# Editing a minibinder against ribosome-binding factor A

The target was ribosome-binding factor A from Bacteroidota, a protein that helps the small ribosomal subunit mature. All structures and binding effects described here were computed by a model, not measured.

Target sequence: MDSRRQQKIGMLMKEEFSSLLNKDYKVLFGKGLISVTNVKVTSDLSIARFYLSIFNVEDKEETLKRFRELTAEFRGKLGGKLRHQLRKIPEFEFYIDETLDYVFHMEQVLKDLKKE

Starting binder sequence: SSYREKLAEGLREYLERHPDKTIDELIEMFQEHKEKLKVFRAEADDGDEDEKRELLEQINLLDTVISILEEMRAQ

Structure prediction before any mutation:
């Protein structure tokens, strides 16, 4: 069960990481669209789990690998921005959120069923 | 079943398989992505008609899915 503090920290990290990506890492994605769909923080506030929607990108696992390779850099930048709001910046974990993929795949299946 | 009914069934199945996700979270996610698609479509070259058409189709799909989720939430 997420406490009010966990939820607030998750929202804060979601907003700040989204801003960071849009300002300083846009080239990483080319024509891809990447959104931070959720950030869930553990009850002891030691881990932040970032859920990423990766859309219009040929190799999502390669993109996810790039995020994981950049973890220390991301933590450094967010830690600096949030140092007065958090006693300790959590460790970061990155996961793919497949929700948009499911929806667009479902539509494609339905389009294929309309064939003559 | 109609196209809308088949989409709704797929969304119900997804929510059943992902009990950690709520209808409100999906609506928010889809609205955010739709706005990004609108910006991307507006920035696309006017001569790239195939890209603009595909983006519009994606936006329209998200409008439909959001509408379905709003109905589910009201029930």

The 75-residue binder met the target with three helices. On helix 1, Y3, K6, L7 and L11 lay along the target's C-terminal helix around M106, E107 and L110. The binder's G10 backbone hydrogen-bonded to target Y102, and its Y14 to target T99.

Helix 2 bridged the target's helix and sheet. Its M29, F30 and H33 covered target T37, F55, T99, L100 and V103, while its K36, L37 and F40 followed the target from K31 to S35. On helix 3, Q58, L61 and L62 gathered around target F104. Salt bridges joined binder D20, K21, E28 and E57 to target K40, D97, K14 and K111, respectively.

Each step edited the baseline, the best design up to that point.

## 1. L62A

Predicted binding to the target under L62A was severely impaired. The helix 3 leucine had rested against target F104, whereas alanine made no steady contact, and the binder's neighbouring L61 lost target V103. A methyl group was probably too short to fill the space beside the aromatic ring. The edit was dropped.

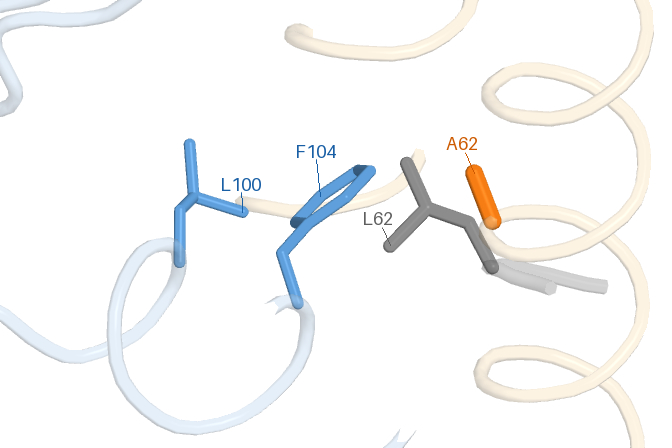
L62A near target L100 and F104, with the old side chain in gray, the new one in orange and target residues in blue. Dashes in these pictures mark polar contacts in a single prediction; a bond that most other predictions lack is treated as absent in the text.

## 2. H33Q, L37I and F40M

With H33Q, L37I and F40M on helix 2, the design was predicted to bind about as tightly as the baseline. Q33 kept histidine's contact with target L100 but traded target L33 and F55 for a hydrogen bond to S35. I37 shifted from target L33 to F55, and M40 from target K31 to L33. The same hydrophobic patch thus stayed covered, which may explain the tie. The edits were not kept.

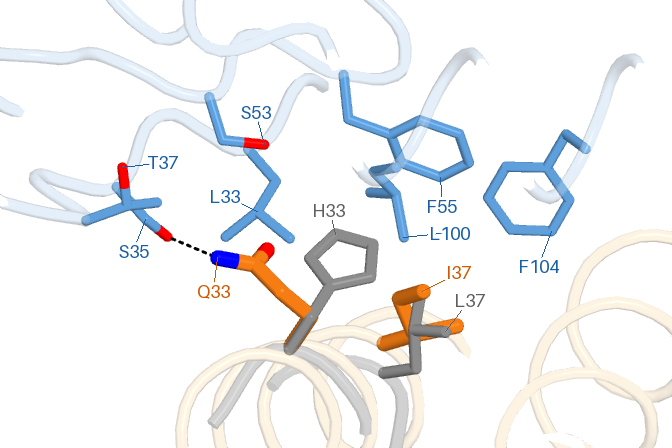
H33Q and L37I near target L33, S35, F55 and L100.

## 3. G10L, K36Y and F40H

With G10L, K36Y and F40H included, the binder was expected to underperform the baseline. On helix 1, L10 reached target M106 and L110 but lacked glycine's backbone hydrogen bond to Y102. On helix 2, Y36 leaned on target L33 in place of lysine's hydrogen bonds to I34 and S35, and H40 let go of target K31. Binder L62 also lost target F104. The added bulk may have disturbed the fit, but no single edit could be blamed, and all were discarded.

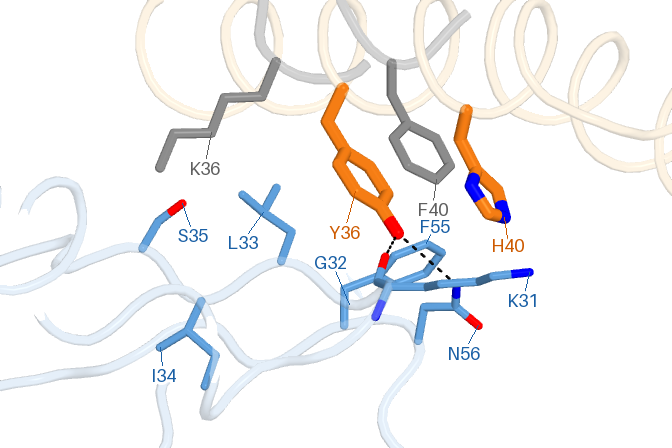
K36Y and F40H near target K31, L33, I34 and S35.

## 4. M29I

Binding was computed for M29I, which helped. This helix 2 position touched target T37 and T99 both before and after, so its own contacts did not explain the gain. Elsewhere, binder E25 gained a hydrogen bond to target N38 and binder V65 reached target V103, while binder K36 lost its bond to target S35. The less flexible isoleucine may have seated the helix better. The design with M29I became the baseline.

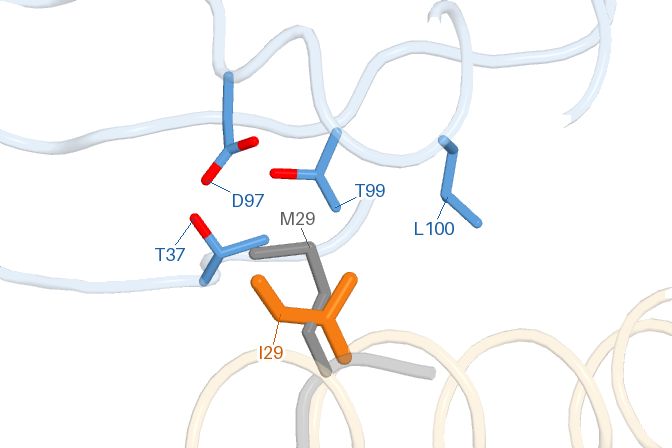
M29I near target T37, D97, T99 and L100.

## 5. L61F

The predicted change in binding for L61F was negligible. Phenylalanine met the same target residues as leucine, V103, F104 and E107, suggesting that this helix 3 site had room for a ring but no need of one. The binder's E25 bond to target N38 and its E57 salt bridge to target K111 disappeared at no evident net cost. L61 stayed.

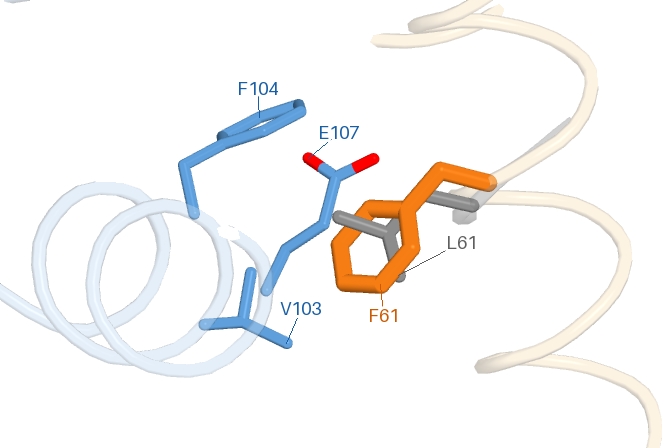
L61F near target V103, F104 and E107.

## 6. E13I

The model's estimate was that E13I left binding essentially unchanged. Glutamate and isoleucine alike only grazed target Y102 from helix 1. A hydrophobic side chain presumably had too little surface to bury there, and the edit was set aside.

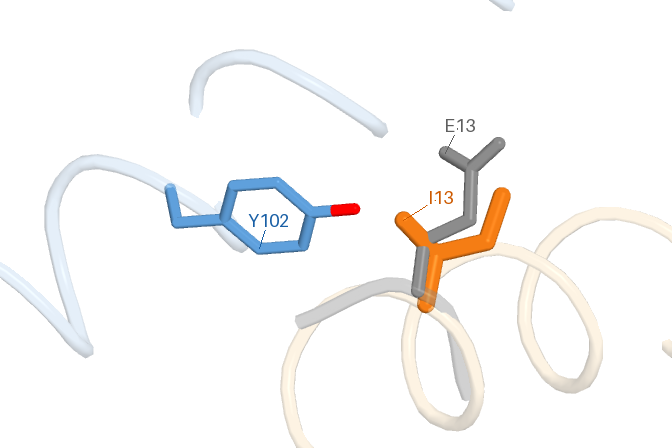
E13I beside target Y102.

## 7. K36L

Modelled binding under K36L was impaired. In this baseline the helix 2 lysine only brushed target N22, I34 and S35, and leucine was just as loosely engaged with target L33, I34 and S35. Binder V65 lost target V103, while binder E32 gained a salt bridge to target K14. These contacts gave no clear explanation, though a flexible, charged side chain may suit this partly polar edge of the sheet. K36 was retained.

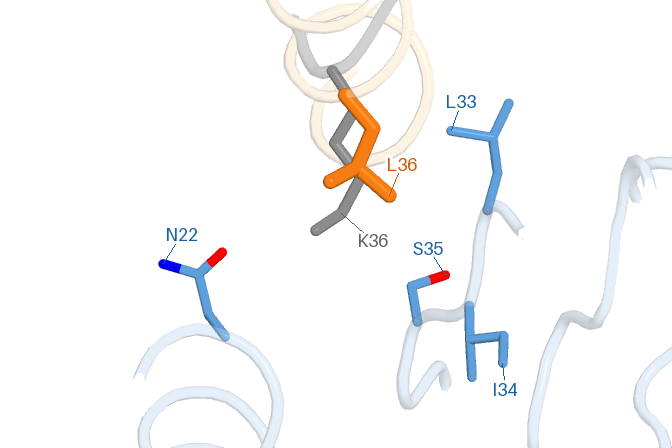
K36L near target N22, L33, I34 and S35.

## 8. F40Q

F40Q gave a design expected to bind as tightly as the baseline. The helix 2 phenylalanine had lain against target K31. Glutamine hydrogen-bonded to that residue's backbone and touched target L33, and binder K36 regained its bond to target S35. This loop appeared to accept either polar or nonpolar partners. The baseline was unchanged.

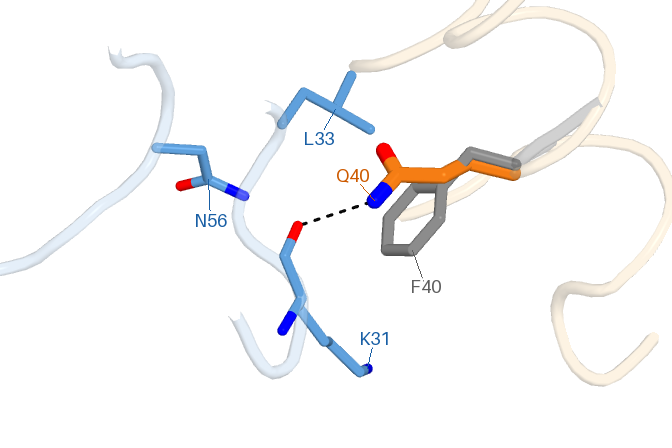
F40Q near target K31, L33 and N56.

## 9. R17Q

Carrying R17Q, the binder was predicted to track the baseline closely. Arginine had only skimmed target Y102 from helix 1, and the shorter glutamine made no lasting contact, so there was probably little to lose. The edit was not adopted.

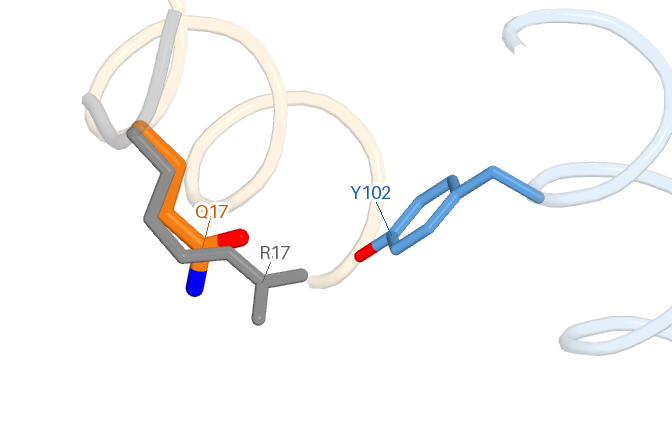
R17Q beside target Y102.

## 10. Y3F

Binding was modelled for Y3F, which neither helped nor hurt. Near the start of helix 1, tyrosine had covered target L110. Phenylalanine did the same and also touched target E107, suggesting that the hydroxyl was dispensable. Binder E57 and V65 lost target K111 and V103, respectively. Y3 remained.

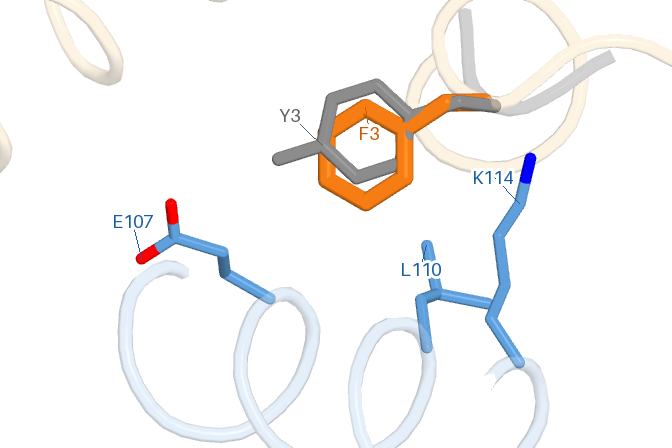
Y3F near target E107, L110 and K114.

## 11. G10A, Y14F and Q58M

The computed change in binding for G10A, Y14F and Q58M was a large decrease. On helix 1, A10 kept the backbone hydrogen bond to target Y102 and added packing against Y102 and M106. F14 still lay against target T99 and Y102 but, lacking a hydroxyl, could not bond to the side chain or backbone of T99. On helix 3, M58 touched target F55 and F104 as glutamine had.

Binder L7 also lost target M106, and binder I29 lost target T99. The missing tyrosine hydrogen bonds were a plausible cause, as was crowding at position 10, but the edits were not separated. All were dropped.

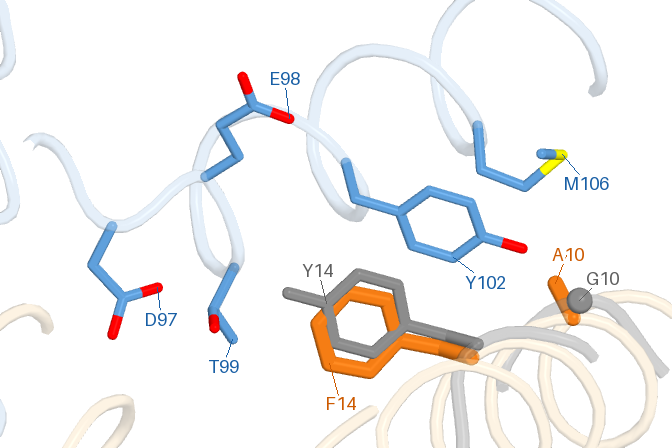
Y14F and G10A near target T99, Y102 and M106.

## 12. L7Y, K36R and L62I

The prediction was that L7Y, K36R and L62I together weakened binding greatly. On helix 1, Y7 kept leucine's contacts with target M106 and L110 and added hydrogen bonds to V103 and E107. On helix 2, R36 bonded to target N22 and the I34 backbone, which lysine had only brushed. On helix 3, I62 still touched target F104, while binder I29 lost target T99.

The richer contacts did not account for the outcome. Steps 1 and 7 made positions 62 and 36 suspects without clearing position 7. The baseline stood.

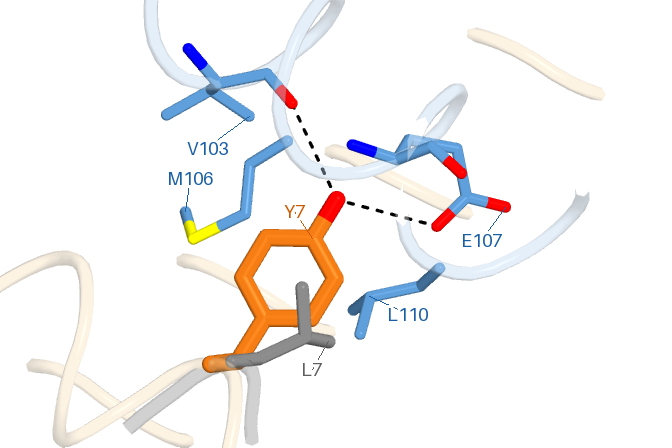
L7Y near target V103, M106, E107 and L110.

## 13. L37A, E57R and L61V

Predicted binding under L37A, E57R and L61V was improved. On helix 3, R57 replaced glutamate's salt bridge to target K111 with one to E107 and hydrogen-bonded to the F104 backbone, despite lying near the like charge of K111. V61 kept target F104 and E107 but gave up V103.

On helix 2, A37 largely withdrew from target L33. Binder K36 moved against that leucine and bonded to target S35, and binder F40 reached target G32. Smaller side chains at 37 and 61 may have let the helices settle closer, although no edit was tested alone. All three were carried into the new baseline.

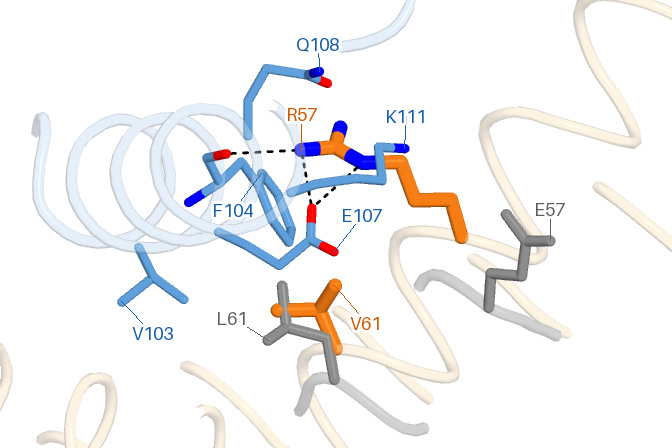
L61V and E57R near target V103, F104, E107 and K111.

## 14. L62W

L62W was modelled as a far looser binder than the baseline. Leucine had sat against target L100 and F104, and tryptophan kept both while reaching F55. However, binder H33 lost target F55 and F104, and binder G10 lost its bond to target Y102. The indole probably crowded the centre of the interface and displaced its neighbours. With alanine also failing here, the site seemed to need a side chain of intermediate size. L62 stayed.

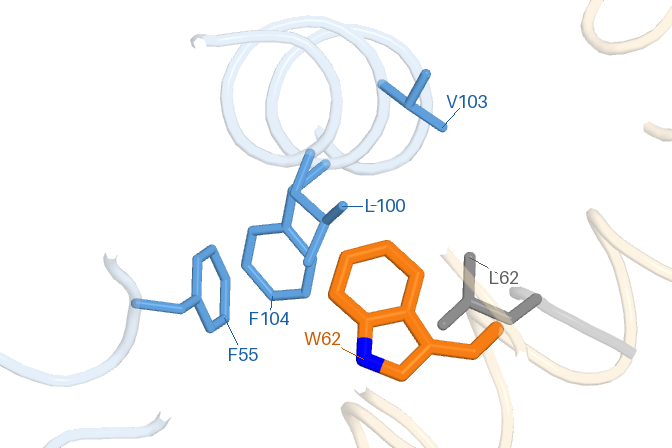
L62W near target F55, L100, V103 and F104.

## 15. K6Q

With K6Q, the binder was expected to match the baseline. Both side chains lay against target L110 from helix 1, so the contact probably depended on their aliphatic stems and not on charge. The edit was not kept.

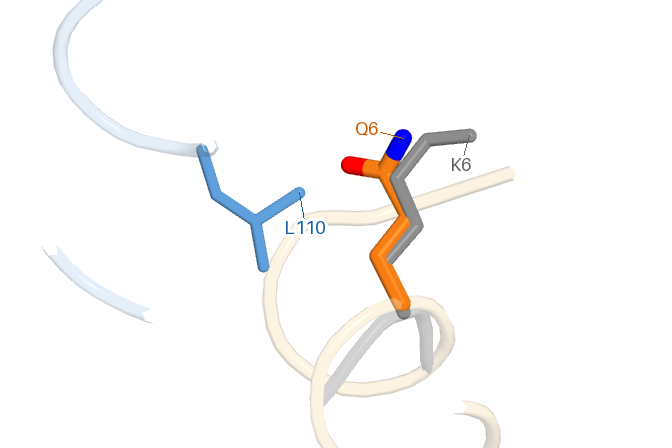
K6Q beside target L110.

## 16. F40A, R57E and Q75E

Binding was computed for F40A, R57E and Q75E, which together made little difference. A40 gave up phenylalanine's packing against target K31, G32 and L33, barely reaching the last of these. E57 lost arginine's bonds to target F104 and E107 and only grazed K111, though it also removed the like-charge pairing. Position 75, at the C-terminus, had no steady contact either way.

Binder K36 lost its hydrogen bonds to target I34 and S35 as well. The tie suggested that these peripheral contacts were replaceable, and cautioned against crediting R57 alone for step 13. The edits were not adopted.

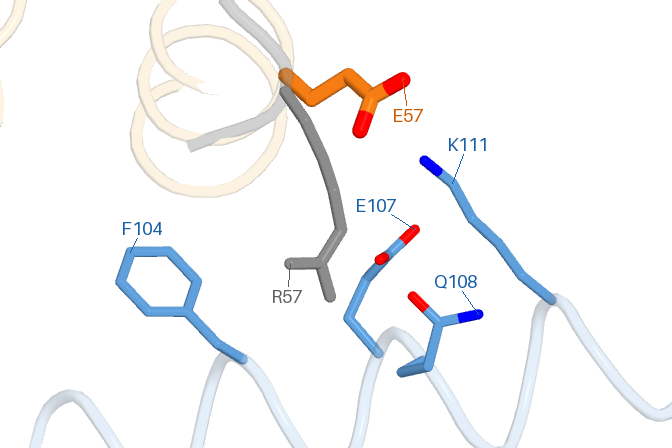
R57E near target F104, E107, Q108 and K111.

## The best design

The best design came from step 13 and carried M29I, L37A, E57R and L61V. It was predicted to bind far better than the starting design, with a confidently modelled interface.

Final binder sequence: SSYREKLAEGLREYLERHPDKTIDELIEIFQEHKEKAKVFRAEADDGDEDEKRELLRQINVLDTVISILEEMRAQ

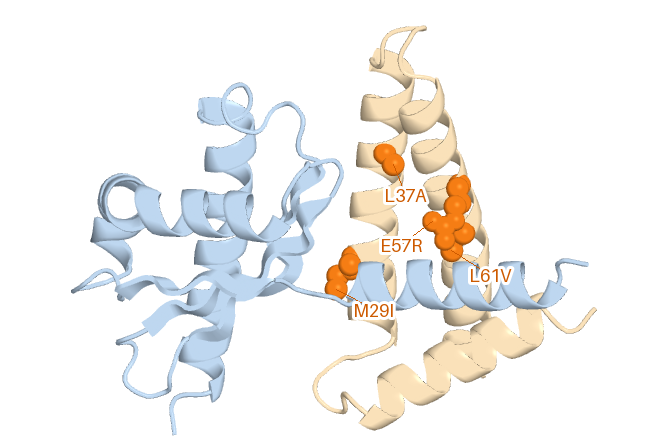
The whole final complex, with the target in pale blue, the binder in pale orange and the side chains that differ from the start as orange spheres.

## What the predictions favored

The predictions favored closely fitted hydrophobic packing on the target's C-terminal helix and adjoining sheet. The clearest preference was leucine at binder position 62, against target L100 and F104, where both alanine and tryptophan were very costly. Isoleucine was preferred to methionine at binder position 29, beside target T37. Binder F30, H33, Q58, V61 and V65 completed this central patch, while Y3 and L7 covered target L110.

Lysine was the best residue tried at binder position 36, although its hydrogen bonds came and went. Binder G10 and Y14, bonded to target Y102 and T99, looked worth keeping, as did L7, but they were changed only alongside other edits. Likewise, A37, R57 and V61 were supported only as a group. Binder positions 3, 6, 13, 17 and 40 tolerated substitution.

The changes to avoid were shrinking or enlarging position 62, making position 36 hydrophobic, and adding bulk merely to collect contacts, since larger side chains often touched more of the target without improving predicted binding.